Interviewer: A binder here has to cover greasy side chains while satisfying the charges and backbone groups between them. The target is a thioredoxin-like fold domain-containing protein from Bacteroidota.

Its sequence is: MEKYLSYTRNLLLLIGLFVTDNGLSQIKPVAIMSLDSVMIQAPKPVLILLSTDWCQYCQMQKQQVRKNKKFIEKGNLFHYIEFDAESKETIRFQGKDYVYKPTGANIGTHELAVTLNGPDRLAYPTWILLDKDYQVLFRHGGVLRPYQINELIDTLEKAEH

The starting 63-residue minibinder is: QNPSYEDSYKRAKKLIKKAKSKGLSKKEKKLLAILLRLIPFFMKNEENQENYTQEPRRRRRRQ

This is the structural model for those sequences.
Amino acid sequence: MEKYLSYTRNLLLLIGLFVTDNGLSQIKPVAIMSLDSVMIQAPKPVLILLSTDWCQYCQMQKQQVRKNKKFIEKGNLFHYIEFDAESKETIRFQGKDYVYKPTGANIGTHELAVTLNGPDRLAYPTWILLDKDYQVLFRHGGVLRPYQINELIDTLEKAEH
Amino acid sequence: QNPSYEDSYKRAKKLIKKAKSKGLSKKEKKLLAILLRLIPFFMKNEENQENYTQEPRRRRRRQ
């Protein structure tokens, strides 16, 4: 009796450790340079947070979105990307190379960020929604509040049906 | 008002007009459904809230 109770208690503790690892519920962004690859394997809508490292509202938004329960629970409905608008890397996107465009000493914007942003003036954060064919469906300038995130995700879910 | 929604609104109007004359592809029906739900939702919220954004640094010429 005591041997079996000790064995089962130890097994339950091991199971508990695995369950606590499941508590690492955060959505992990896809790198924008990997998007073409993941789109070949799993074509679906793309949700892009256009941001910069110096943008404080952007950092707050990233933390909020990565921990949002609906974003995590329904994250299979889309690819999520956090894109640094001031990245200096050459990026392949939709089969085309985009480059950083300097406009002054240590000042510039990535060509892809301008393309995704469209005609409006640049302001961060900006949310951009693409369909599975890379066509822009919708843009939103500014921070998304939880109820706005929820509505966006609900809309994507309903559109699949 | 935020110009981002104006472009989306124009797209929705074009799709509605096309739907009445030629009909829409499956892709176009999906796009319109998304736009008709998101545009009114976000335009109403914009009237009631400040958008939190930061603009990039720009190179200035001396004036």

How do they meet?

Designer: The binder's first helix lies by the target strand around F138, its second meets the target helix bearing E151 and T155, and a trailing loop reaches target Y57 and Y124. All structures and outcomes here are computed, not measured.

Interviewer: Does the binder change I34L undermine what the starting design does well?

Designer: No, it is predicted to build on it, and becomes the current lead. In the second helix, isoleucine touches target T155 and A159, whereas leucine touches L137 and A159. Branching farther from the backbone may help it reach that strand. Elsewhere, binder N2 and S4 gain hydrogen bonds to target D120 and H140 respectively, while binder Y5 and L31 lose contacts.

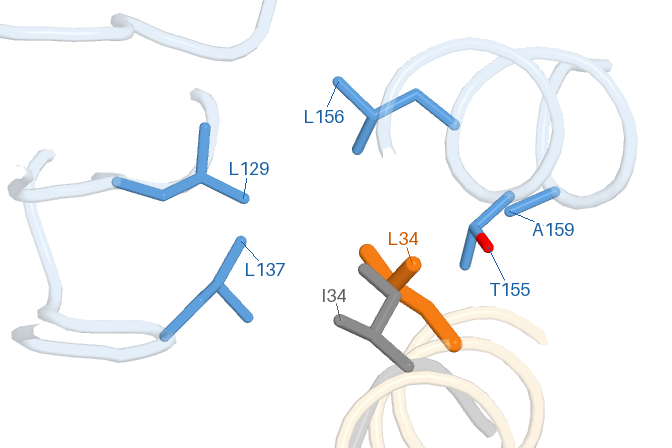
I34L near target L137, T155 and A159, with the old side chain gray, the new one orange and target residues blue. In every panel, a dashed line is a polar contact in that particular model; the text counts only contacts that most of the models share.

Interviewer: Could L38F weaken the interaction?

Designer: Yes, it is predicted to weaken it greatly. This second-helix leucine rests against target L137, F138 and T155. Phenylalanine adds target L129, L152 and L156 but leaves F138, and binder N2 loses target D120. The ring may be bulky enough to shift the binder, so more neighbours need not mean a better fit.

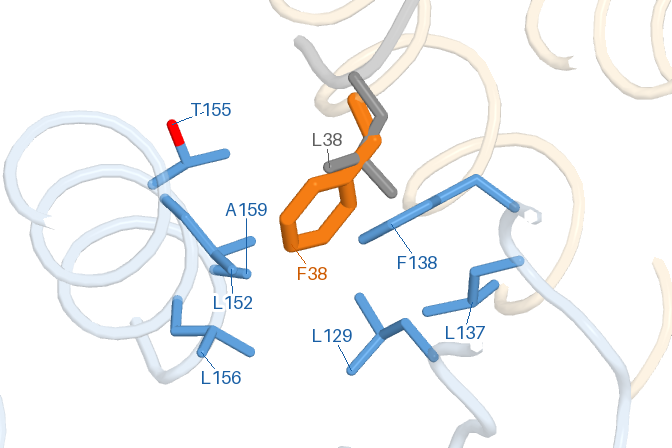
L38F among target L129, L137, F138, L152, T155 and L156.

Interviewer: Is L38F/F41V bad news for binding?

Designer: Yes, predicted binding suffers badly. In the current lead, binder F41 lies against target Q148, E151 and L152, a helical turn from position 38. Shrinking it does not rescue the larger residue there. The variant cannot be placed reliably, so its contacts are unknown.

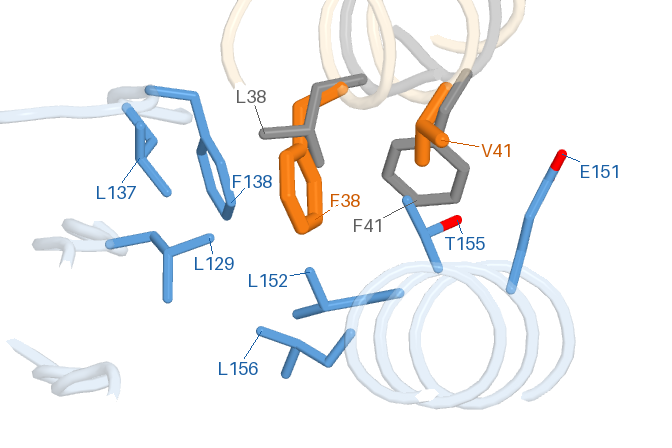
L38F/F41V with target L137, F138, E151, L152 and T155.

Interviewer: Any binding benefit from L31I?

Designer: None, it is a predicted liability. This second-helix leucine only grazes target D131 and L137, while isoleucine settles against L137. Binder Y5 regains target F138 and H140, but binder N2 loses its bonds to target D120. The local gain may cost a better arrangement elsewhere.

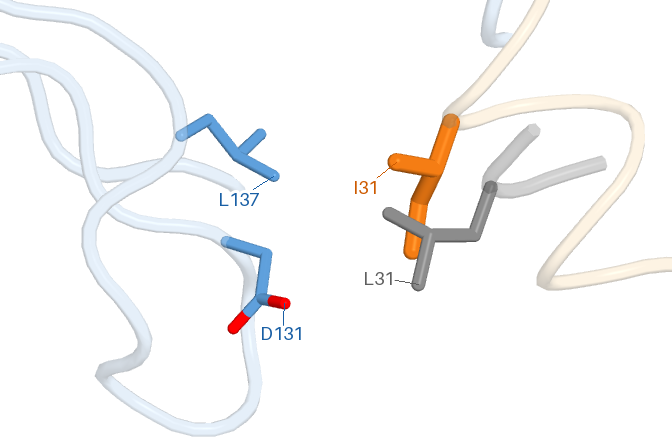
L31I beside target D131 and L137.

Interviewer: Should I expect F41Y to boost binding?

Designer: No, expect a steep decline. Tyrosine adds just a hydroxyl to the ring lying on target Q148, E151 and L152, yet no dependable bound structure emerges. Perhaps that polar tip lacks room or a partner, but there are no new contacts to confirm it.

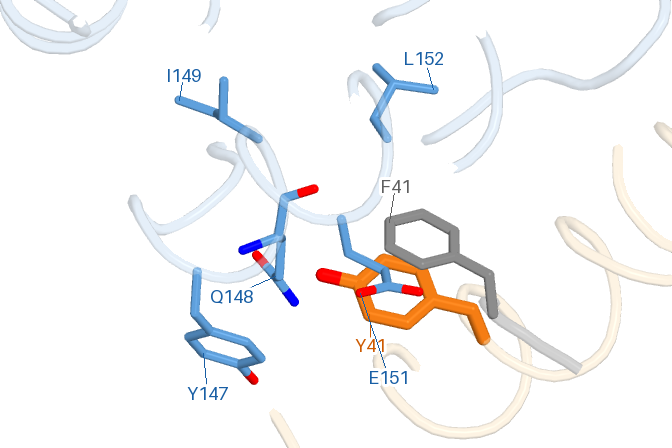
F41Y near target Y147, Q148, E151 and L152.

Interviewer: Does S4Q undermine the current lead?

Designer: Yes, severely, by prediction. Binder S4, just before the first helix, sits against target H140 and hydrogen-bonds to it. Glutamine is also polar but may be too long for that spacing, though the variant's placement is too uncertain to tell.

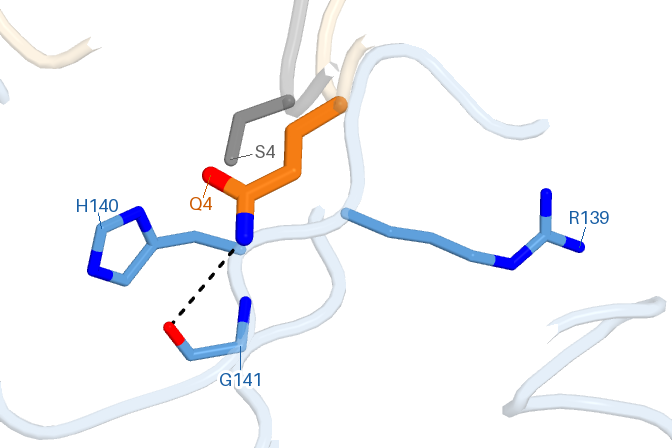
S4Q beside target R139, H140 and G141.

Interviewer: Could R11Y/L34I weaken the interaction?

Designer: Yes, it is expected to. In the first helix, R11 forms a salt bridge with target D131 and a hydrogen bond to the backbone of target V136. Tyrosine trades these for packing against target Q135 and L137. The restored isoleucine adds target T155, and binder N2 loses target D120. Either change could contribute.

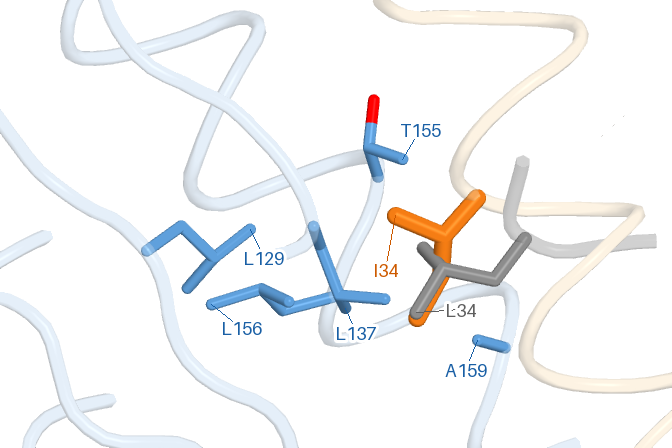
L34I among target L137, T155 and A159.

Interviewer: Is F41V/E46D bad news?

Designer: Yes, computed binding falls sharply. Valine keeps target Q148 and E151 but exchanges L152 for Y147. Also in the second helix, E46 hydrogen-bonds to target H140, while the shorter aspartate finds no lasting partner. Lost reach is plausible at both positions, and their effects cannot be separated.

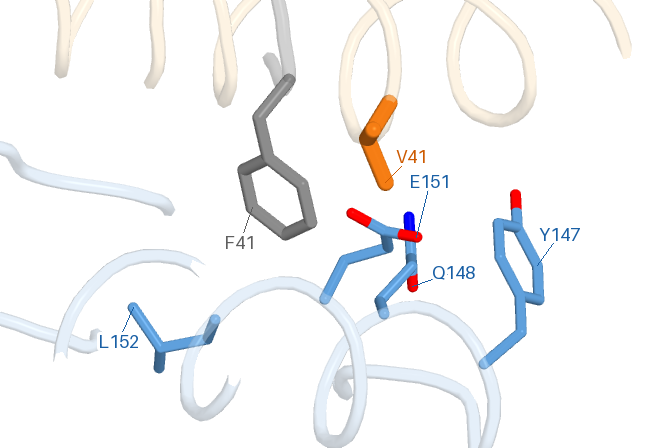
F41V with target Y147, Q148, E151 and L152.

Interviewer: Any benefit from S8A?

Designer: None, it is a large predicted liability. This first-helix serine bonds to the backbone of target L137 through both its own backbone and its hydroxyl. Alanine keeps only the backbone bond, and the binder's second helix loses packing against target L137 and F138. That small hydroxyl may help seat both helices.

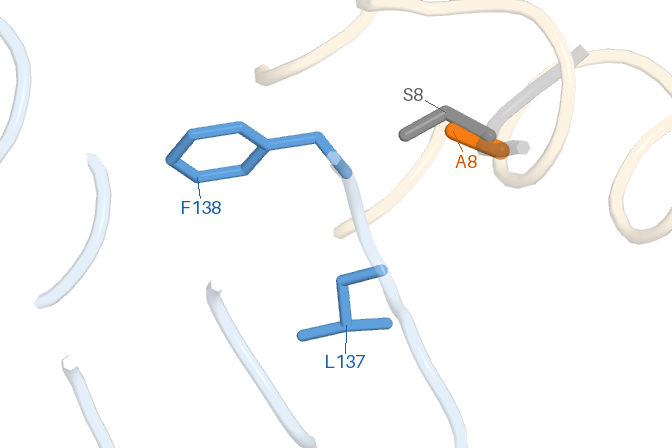
S8A beside target L137 and F138.

Interviewer: Should I expect a boost from R11Y/T53S?

Designer: No, expect a large decline. Tyrosine again gives up arginine's polar bonds. In the trailing loop, T53 nestles against target A123, Y124 and G141, whereas serine, a methyl group smaller, only brushes that area. Binder K44 also loses its salt bridge to target E151. The methyl may matter, but this variant does not isolate it.

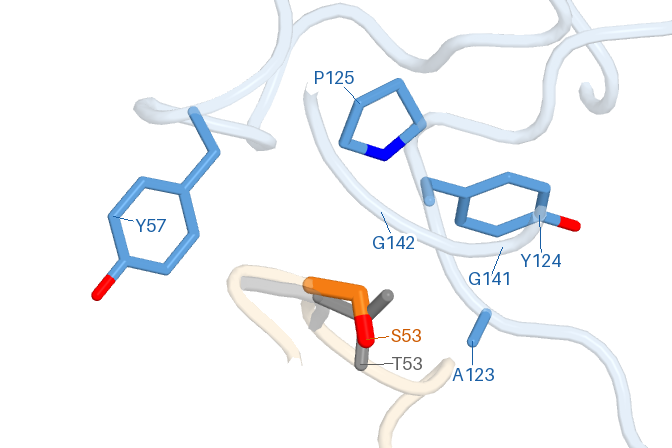
T53S near target A123, Y124 and G141.

Interviewer: Does R37A/T53N undermine the current lead?

Designer: Yes, heavily, in the prediction. The long side chain of second-helix R37 lies along target T155 and K158, while alanine scarcely reaches T155. Asparagine at 53 keeps target A123 but loses Y124 and G141. Both changes remove packing, so either could be responsible.

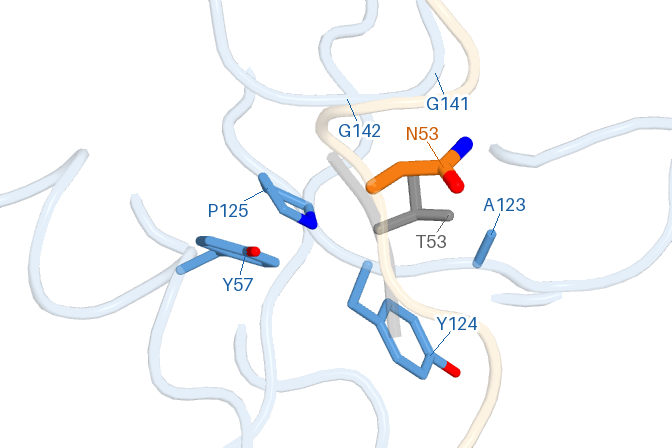
T53N with target A123, Y124 and G141.

Interviewer: Could D7L weaken the interaction?

Designer: Yes, the modelled interaction is much weaker. First-helix D7 touches target V136 and forms a salt bridge with target R139. Leucine preserves the touch but cannot pair with the charge, and binder N2 loses target D120 too. The carboxylate seems to be what counts.

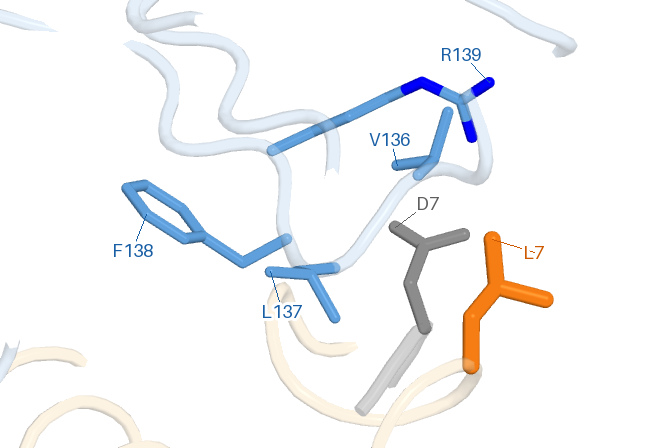
D7L beside target V136 and R139.

Interviewer: Is P56T bad news for binding?

Designer: Yes, predicted binding suffers greatly. This loop proline rests on target L122 and Y124, whereas threonine merely skims target W54. Binder Q54 also loses its hydrogen bonds to the backbone of target Q56 and Y57. Proline's rigid ring may both supply packing and hold the nearby loop in position.

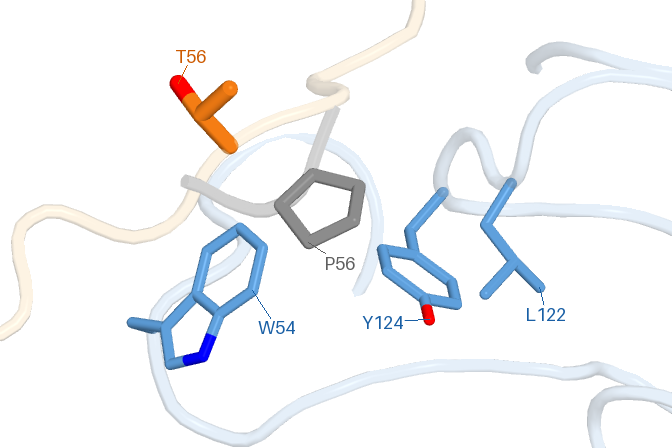
P56T near target W54, L122 and Y124.

Interviewer: Any benefit from L38M/Q54M?

Designer: None, it is a major predicted liability. Binder L38 sits on target L137, F138 and T155, and binder Q54 uses its amide to bond to the target backbone. Methionine has no such amide, which suggests one cause. With two changes and no trustworthy bound structure, that remains a guess.

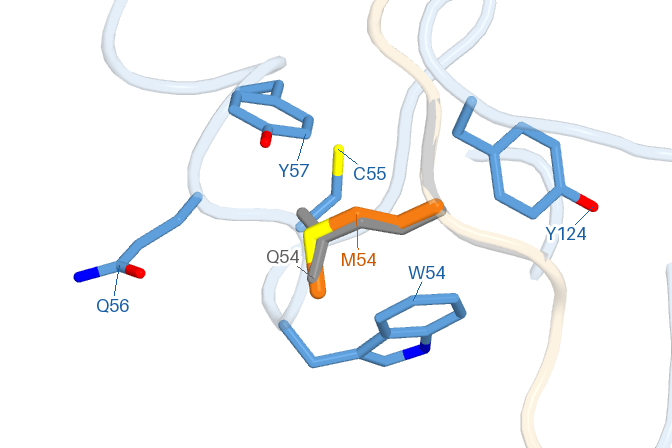
Q54M with target C55, Q56, Y57 and Y124.

Interviewer: Should I expect F41M/K44R to boost binding?

Designer: Yes, a boost is predicted, and this becomes the current lead, with I34L retained. Methionine keeps phenylalanine's contacts with target E151 and L152 but leaves Q148, to which binder Q49 also loses a hydrogen bond. One turn along the second helix, arginine preserves lysine's salt bridge to target E151. A flexible hydrophobic chain may fit better, or arginine's broader charged group may pair better. The contacts do not settle it.

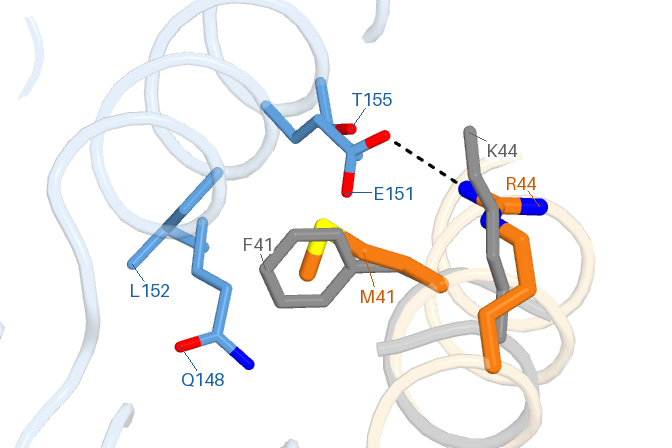
F41M/K44R beside target Q148, E151, L152 and T155.

Interviewer: Does S8A/K22E undermine that lead?

Designer: Yes, it is predicted to. Alanine again removes the side-chain bond to the backbone of target L137. First-helix position 22 has no lasting target contact with either charge. Given the result for S8A alone, the missing hydroxyl is the likelier cause.

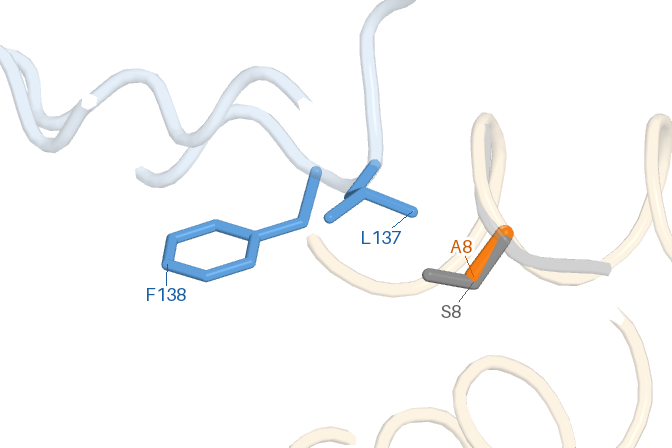
S8A with target L137 and F138.

Interviewer: Could S8A/E55R weaken the interaction?

Designer: Yes, a large weakening is predicted. Besides the serine's hydroxyl bond, the variant loses the salt bridge from loop residue E55 to target R121. Arginine pairs with target E86 instead, touches target W54 and makes a backbone hydrogen bond to R121. Binder N51 displaces binder Y52 at target Y57 and V143, suggesting the loop slips by a residue. Since S8A is costly alone, the share due to E55R is unclear.

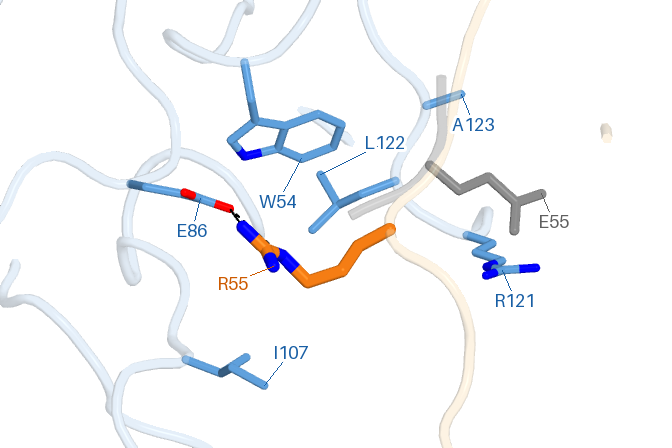
E55R among target W54, E86 and R121.

Interviewer: Which design comes out best overall?

Designer: The one carrying I34L/F41M/K44R. It is predicted to bind far better than the start, with a confidently modelled interface.

Its sequence is: QNPSYEDSYKRAKKLIKKAKSKGLSKKEKKLLALLLRLIPMFMRNEENQENYTQEPRRRRRRQ

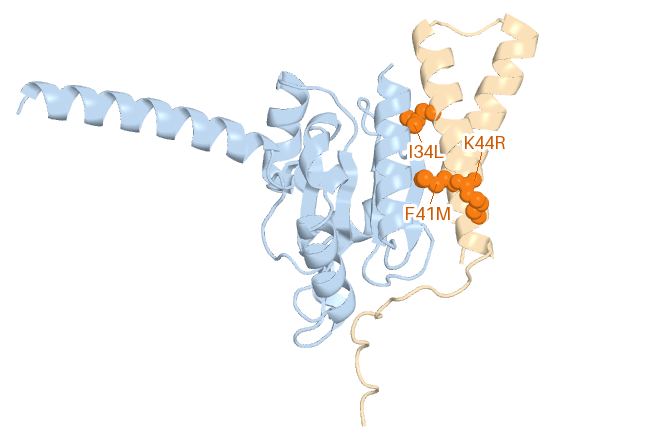
The final complex, with the target pale blue, the binder pale orange and the I34L/F41M/K44R side chains as orange spheres.

Interviewer: What does this target want from a binder?

Designer: Along the binder's second helix, the predictions favor hydrophobic side chains of a particular shape: leucines at 34 and 38 against target L137, F138, T155 and A159, and methionine at 41 on target L152, together with arginine at 44 opposite target E151.

Around the first helix, they favor well-placed polar groups: serine at 4 for target H140, aspartate at 7 for target R139, and serine at 8 for the backbone of target L137. In the trailing loop, they favor proline at 56 on target L122 and Y124. Binder R11, R37, E46, T53, Q54 and E55 also look worth keeping, though that evidence comes only from paired changes.

They argue against phenylalanine at 38, tyrosine at 41, isoleucine at 31 and glutamine at 4, and against trading the hydrogen bonds and salt bridges along the target's strand for plain hydrophobic contact.